# Walking a minibinder across Ribonuclease VapC

A phenylalanine juts from a helix of Ribonuclease VapC from Terriglobia, with a tyrosine and leucines nearby and charged side chains around them. This patch was part of the site covered by a 64-residue minibinder with two helices. Every structure and binding effect described here came from computation, and none from experiment.

Target sequence: MSSLYFDTAYVGKCYLNEPDSATVRELARSAERVHTSALCIAEFSCALHRKVREGSLEQRDARKLADFFLEDVANETWNLVPVSDRILRQVDTLIRRLPKSLPLRTGDAIHIVSAIEAGFPEIWTNDRHLLAAAAHFGIKGRSV

Starting binder: LEELIKKIRRKLLFALLKWFDKIVEASGSSNGLIDTRIIISMQENLNKFMEILRKYLEEIEKKQ

Backbone model:
């Protein structure tokens, strides 16, 4: 019966063996549905490319993982929240209310707004700034 | 039918990855490049199995 919202880093952990990947995969397995933003298509591709540049992932494997992610989307392993004009306008509203001392990148703001718009009480992430920002907007940031 | 296939695929995917995680835990060793290739191989084989399953179910529907 549970549905969860993952940011891109949590989705990525399901395809790799990173710290906490086993726990994140078990979390995804236990849920009825897992949602993320359509932005994840772009962010995951960029994250894979960064790993190729760093030497921790071969380019042929990065291409295969990107393909598997899109197959998993088509098979509803991941359910995408669209990045609509409404979402982006709500990001603008969110950033205007953010404390001046708290940084938040565009992608993280989209994930917060997307989780709120889809009616999620929680967002799963490792990002310190996303966790801190979530608290200000009535959604609980969680990590395993 | 499609909903059932998607549900089966999801369950099998995470079941395979759970066994990968258990093997890594039991071995006490990890290599990022090798681990990634094993995960990729598991997904490639899942896709092959799902093709066989879909063809089987389509054949049953034709004969009904």
């Amino acid at each position: 019966m549970s549905s969860l919202y993952f940011d891109t880093a949590y989705v990525g952990k399901c395809y790799l063996n990173e710290p906490d990947s086993a726990t994140v995969r078990e979390l995804a397995r236990s849920a009825e549905r897992v949602h993320t933003s359509a932005l994840c298509i772009a962010e995951f591709s960029c994250a894979l490319h960064r790993k190729v540049r760093e030497g921790s992932l071969e380019q042929r494997d990065a291409r295969k993982l990107a393909d598997f992610f899109l197959e998993d989307v088509a098979n509803e392993t991941w359910n995408l929240v669209p990045v609509s004009d409404r979402i982006l306008r709500q990001v603008d509203t969110l950033i205007r209310r953010l404390p001046k001392s708290l940084p938040l990148r565009t992608g993280d703001a989209i994930h917060i707004v997307s989780a709120i718009e889809a009616g999620f009480p929680e967002i799963w992430t490792n990002d310190r700034h996303l966790l801190a920002a979530a608290a200000h907007f009535g959604i609980k940031g969680r990590s395993v | 039918l499609e909903e059932l296939i998607k549900k089966i695929r999801r369950k099998l995917l995470f079941a395979l990855l759970k066994w990968f995680d258990k093997i890594v835990e039991a071995s006490g060793s990890s290599n990022g490049l090798i681990d990634t290739r094993i995960i990729i191989s598991m997904q490639e084989n899942l896709n092959k199995f799902m093709e066989i399953l879909r063809k089987y179910l389509e054949e049953i529907e034709k004969k009904q």

The binder's first helix ran past the target's Arg25, Ala28 and Asp72. Its second lay against the phenylalanine, Phe68, and the target's Tyr15 and Leu57. Each mutant was made from, and compared with, the current lead, which at first was the starting binder. Mutations always refer to binder positions.

## Gln43Phe

The Gln43Phe mutant was predicted to bind more avidly than the current lead. In the second helix, glutamine had rested against the target's Tyr15 and Phe68, and phenylalanine kept both partners. The gain probably came from a better chemical match, since an aromatic ring offers two aromatic neighbours more nonpolar surface than an amide does. This mutant became the lead.

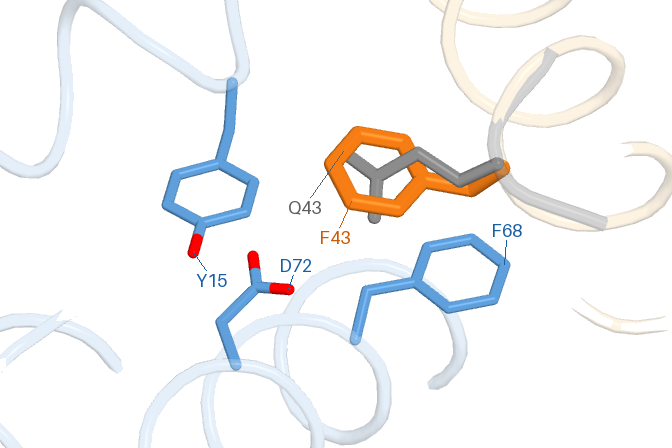
Gln43Phe beside target Tyr15, Phe68 and Asp72, with the old side chain gray, the new one orange and target residues blue. Each close-up shows one of several predicted models, with close polar atoms joined by dashes; only those that persist from model to model count as bonds in the text.

## Glu3Gln, Arg9Gly and Phe20His

In our computational screen, Glu3Gln, Arg9Gly and Phe20His together were predicted to weaken binding sharply. Gln3 removed a like-charge pairing with target Glu76, but Gly9 gave up arginine's salt bridge to target Asp72 and its contact with Asn75. His20 only grazed target Asn17, where phenylalanine had rested. Glycine also tends to destabilize helices, making it a plausible culprit, though these first-helix mutations were not separated.

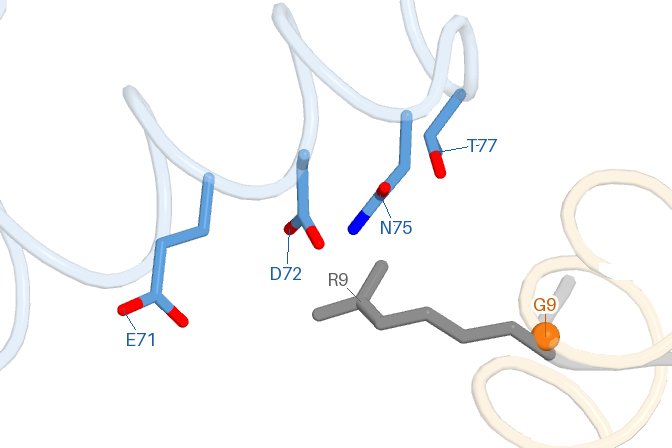
Arg9Gly with target Glu71, Asp72, Asn75 and Thr77.

## Leu33Lys

Leu33Lys had no appreciable effect on predicted binding. Early in the second helix, leucine had leaned on target Leu57. Lysine instead touched target Ser56, hydrogen-bonded to the Gly55 backbone and formed a salt bridge with Glu58. Exposed polar contacts must compete with water, so they may only have repaid the lost hydrophobic one. The lead kept Leu33.

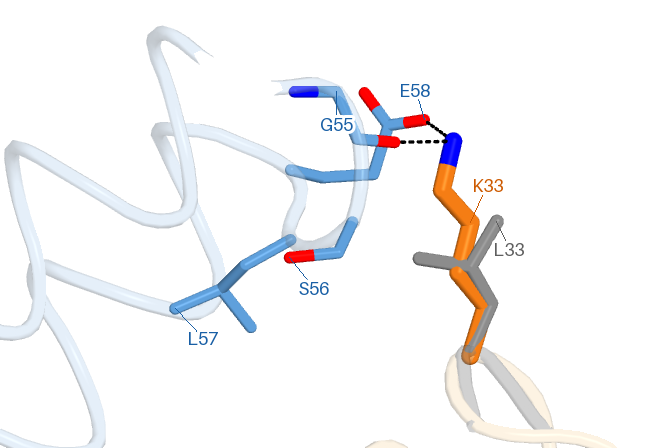
Leu33Lys with target Gly55, Ser56, Leu57 and Glu58.

## Leu13Ala, Phe20His and Phe43Met

For Leu13Ala, Phe20His and Phe43Met, the computed call was worse. Ala13 lost a marginal contact with target Asp72 and Thr77, and His20 again merely brushed target Asn17. Met43 reached target Phe68 but not Tyr15, while binder Asp35 lost its hydrogen bond to Asn17. Several supports went at once, so no single mutation could take the blame.

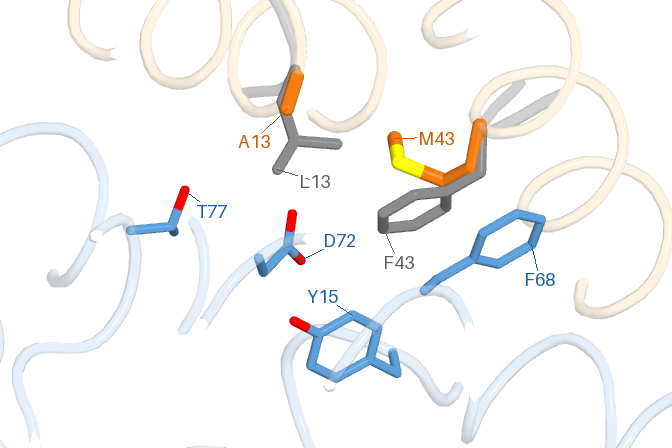
Phe43Met and Leu13Ala with target Tyr15, Phe68, Asp72 and Thr77.

## Asp21Ser

The Asp21Ser mutant was expected to bind less avidly than the current lead. Both side chains touched target Ala22 from the first helix, but aspartate's salt bridge with target Arg25 became a neutral hydrogen bond. That suggested the negative charge itself was useful opposite this arginine, and Asp21 stayed.

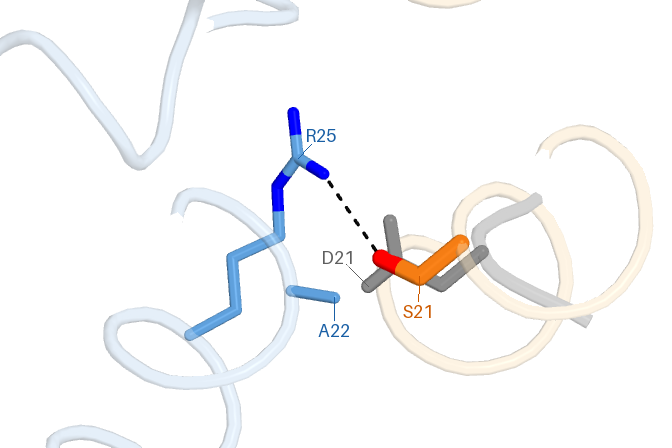
Asp21Ser with target Ala22 and Arg25.

## Ile40Met

The screen predicted that Ile40Met would weaken binding. Methionine met the same target residues as isoleucine: Asp61, Lys64, Leu65 and Phe68. Elsewhere, however, binder Leu33 and Thr36 left target Leu57, and binder Asn47 lost its hydrogen bond to target Glu71. The longer, more flexible side chain may have changed how the second helix was seated.

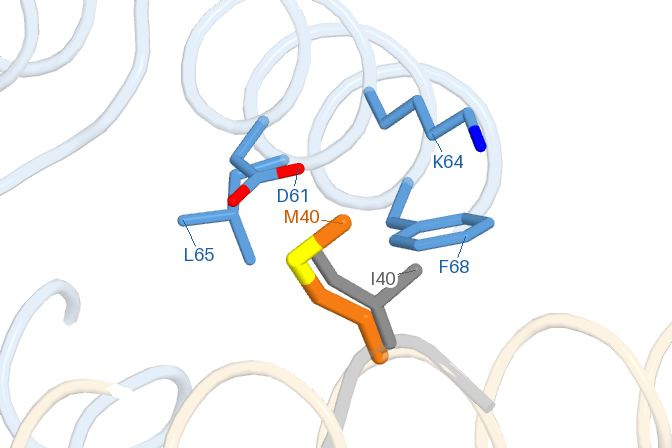
Ile40Met with target Asp61, Lys64, Leu65 and Phe68.

## Phe43Thr

Phe43Thr weakened modelled binding. Threonine still touched target Phe68 but no longer met Tyr15, and new contacts from binder Arg9 and Arg10 did not compensate. A short, partly polar side chain was probably a poor bridge between the two rings, so Phe43 was retained.

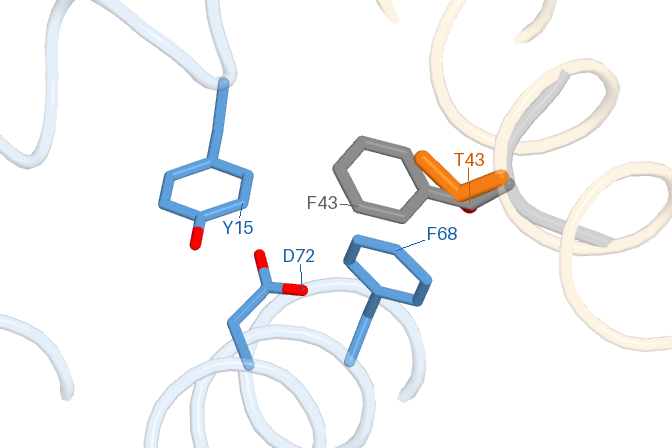
Phe43Thr with target Tyr15, Phe68 and Asp72.

## Lys6Leu, Phe14Leu and Phe20Leu

The prediction for Lys6Leu, Phe14Leu and Phe20Leu was far worse. In the lead, Lys6 had formed a salt bridge with target Glu76, Phe14 had covered target Ala28, Arg29 and Thr77, and Phe20 had met target Asn17. The mutant could not be placed reliably, leaving its contacts unknown. Removing a charge and two rings may have stripped too much from the first helix.

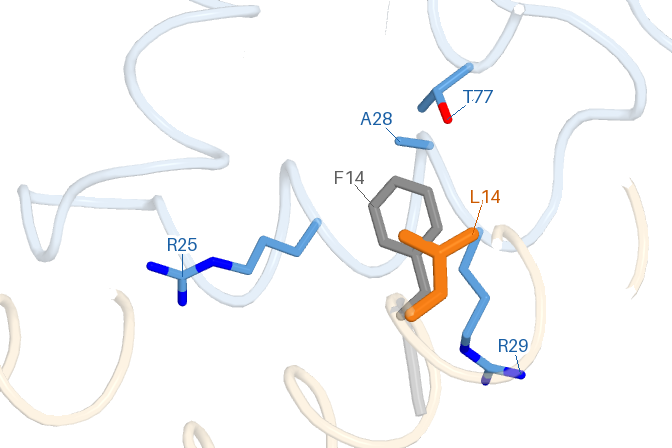
Phe14Leu with target Arg25, Ala28, Arg29 and Thr77.

## Leu13Ala, Asp21Asn and Leu33Trp

The mutant carrying Leu13Ala, Asp21Asn and Leu33Trp was predicted to bind far less avidly than the current lead. Ala13 again made no lasting contact, while Trp33 kept target Leu57 and added Glu58. Asn21, like serine before it, replaced the salt bridge to target Arg25 with a hydrogen bond. The lost charge may have contributed, but the contacts did not explain so large a drop.

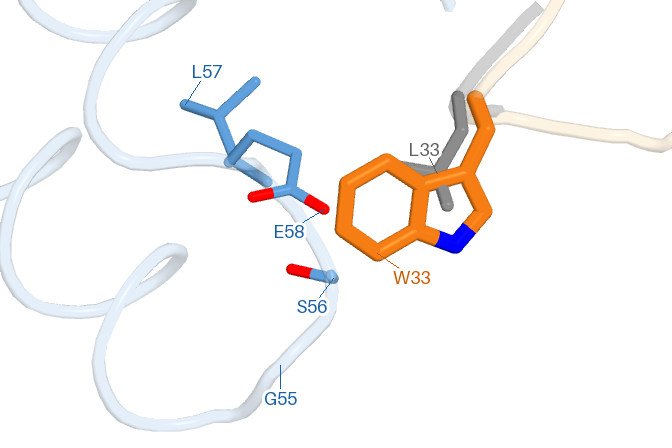
Leu33Trp with target Gly55, Ser56, Leu57 and Glu58.

## Glu3Gln, Arg9Lys and Leu17Lys

In the screen, Glu3Gln, Arg9Lys and Leu17Lys were predicted to weaken binding severely. No trustworthy binding arrangement emerged, so only the old contacts offered clues. Glu3 had sat near target Glu76, Arg9 had paired with target Asp72, and Leu17 had lain against target Arg25. Lys9 preserved a charge, whereas Lys17 might have introduced repulsion from Arg25, an idea this combination could not confirm.

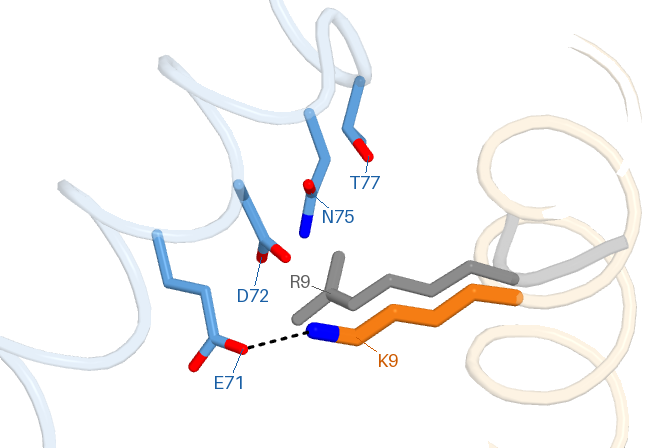
Arg9Lys with target Glu71, Asp72, Asn75 and Thr77.

## Glu44Asp

Glu44Asp left predicted binding about the same. In the second helix, the shorter aspartate lost glutamate's salt bridge with target Lys64 and only skimmed Phe68. Unlike the pairing at binder position 21, this bridge apparently contributed little. The lead kept Glu44.

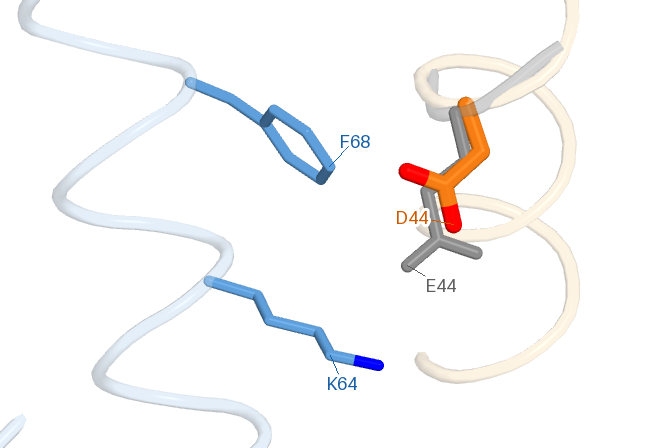
Glu44Asp with target Lys64 and Phe68.

## Phe14Arg

Phe14Arg drew a computed call of worse. Of phenylalanine's target partners, Ala28, Arg29 and Thr77, arginine kept only the like-charged Arg29. Binder Arg10 also lost its hydrogen bonds to the backbone of target Ala28 and Ala31. New polar contacts, including a salt bridge from binder Arg9 to target Glu71, did not make up the difference. The ring probably helped seat this part of the first helix.

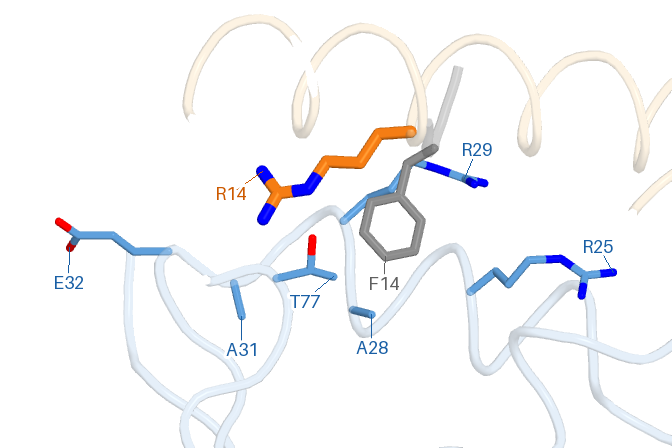
Phe14Arg with target Arg25, Ala28, Arg29, Ala31, Glu32 and Thr77.

## Gly32Ser, Thr36Ala and Arg37Lys

The mutant combining Gly32Ser, Thr36Ala and Arg37Lys was expected to bind more avidly than the current lead. Where glycine had made no stable contact, Ser32 touched target Ser56 and hydrogen-bonded to its backbone, and binder Leu33 now met Ser56 too. Ala36 largely gave up threonine's contact with target Leu57. Lys37 formed salt bridges with both target Glu58 and Asp61, whereas arginine had paired only with Asp61.

Together, these mutations may have fitted the start of the second helix more closely to the target loop, though none could be credited alone. All three were carried forward in the new lead.

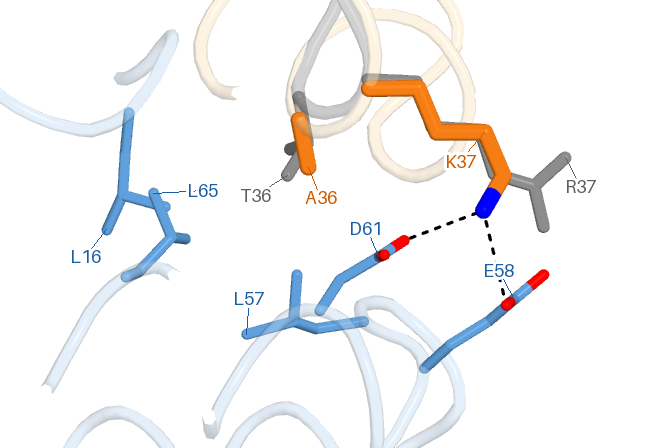
Arg37Lys and Thr36Ala with target Leu16, Leu57, Glu58, Asp61 and Leu65.

## Arg9Gly, Arg10Leu and Val24Ser

Our screen predicted a steep loss of binding for Arg9Gly, Arg10Leu and Val24Ser, and the mutant's position on the target was uncertain. In the lead, Arg9 had paired with target Asp72, Arg10 had hydrogen-bonded to the backbone of target Ala28 and Ala31, and Val24 had touched target Asn17. Glycine and leucine side chains cannot make those polar bonds, so the first helix may have lost its anchors.

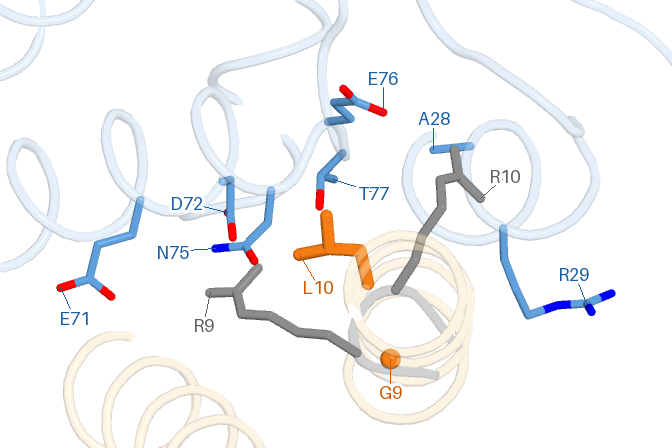
Arg10Leu and Arg9Gly, laid onto the earlier design's pose, with target Ala28, Arg29, Glu71, Asp72, Asn75, Glu76 and Thr77.

## Glu3Asp, Phe20Tyr and Leu33Ala

Glu3Asp, Phe20Tyr and Leu33Ala together reduced predicted binding. Asp3 preserved the like-charge pairing with target Glu76, and Tyr20 made only glancing contact with target Asn17 and Arg25. Ala33 lost target Leu57 and scarcely reached Ser56, against which binder Ser32 also stopped packing. Thinner contact at both sites could account for the decline.

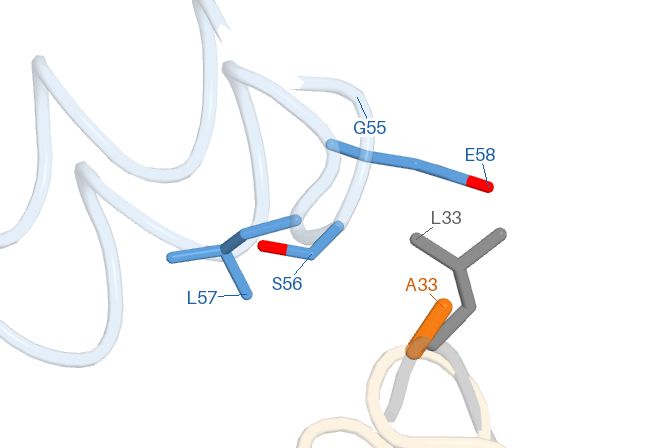
Leu33Ala with target Gly55, Ser56, Leu57 and Glu58.

## Leu17Ala, Leu33Phe and Ile40Leu

For Leu17Ala, Leu33Phe and Ile40Leu, the modelled verdict was worse. Ala17 nearly lost leucine's contact with target Arg25, while Phe33 spread across the target loop from Gly55 to Glu58. Leu40 kept isoleucine's partners, but binder Ile39 left target Tyr15. As with methionine, a different shape at position 40 may have disturbed its neighbours, although Ala17 or Phe33 could equally have been responsible.

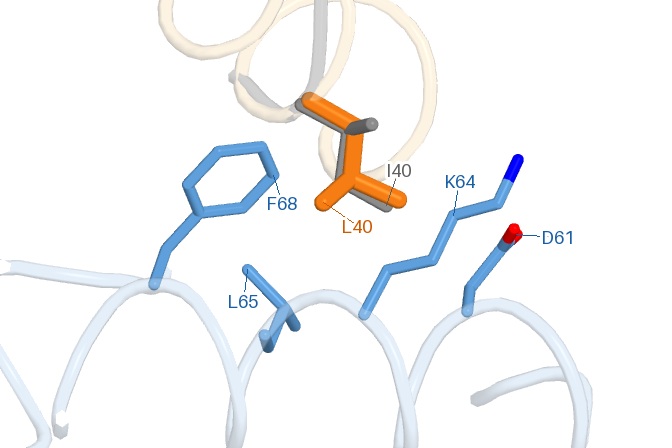
Ile40Leu with target Asp61, Lys64, Leu65 and Phe68.

## What this target wants from a binder

The best design overall carried Gly32Ser, Thr36Ala, Arg37Lys and Gln43Phe. It was predicted to bind better than the starting binder, with a confidently modelled interface.

Final binder: LEELIKKIRRKLLFALLKWFDKIVEASGSSNSLIDAKIIISMFENLNKFMEILRKYLEEIEKKQ

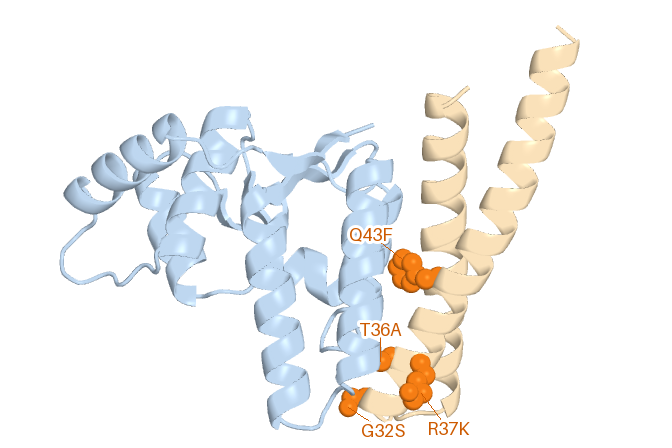
The final complex, with the target pale blue, the binder pale orange and side chains that differ from the start as orange spheres.

On the binder's second helix, the predictions favor an aromatic ring at position 43, spanning target Tyr15 and Phe68, and isoleucine at 40, against target Leu65 and Phe68. They also favor Ser32, Ala36 and Lys37 as a set, facing the target's Ser56 loop and the acidic Glu58 and Asp61. Position 33 tolerated lysine, and position 44 tolerated aspartate.

On the first helix, they favor phenylalanine at 14, over target Ala28, Arg29 and Thr77, and a negative charge at 21, opposite target Arg25. Keeping binder Lys6, Arg9, Arg10, Leu17 and Phe20 also looks prudent, though these were changed only in combinations.

The predictions argue against a small polar residue at 43, methionine at 40, arginine at 14, a neutral residue at 21, and removing several first-helix contacts at once.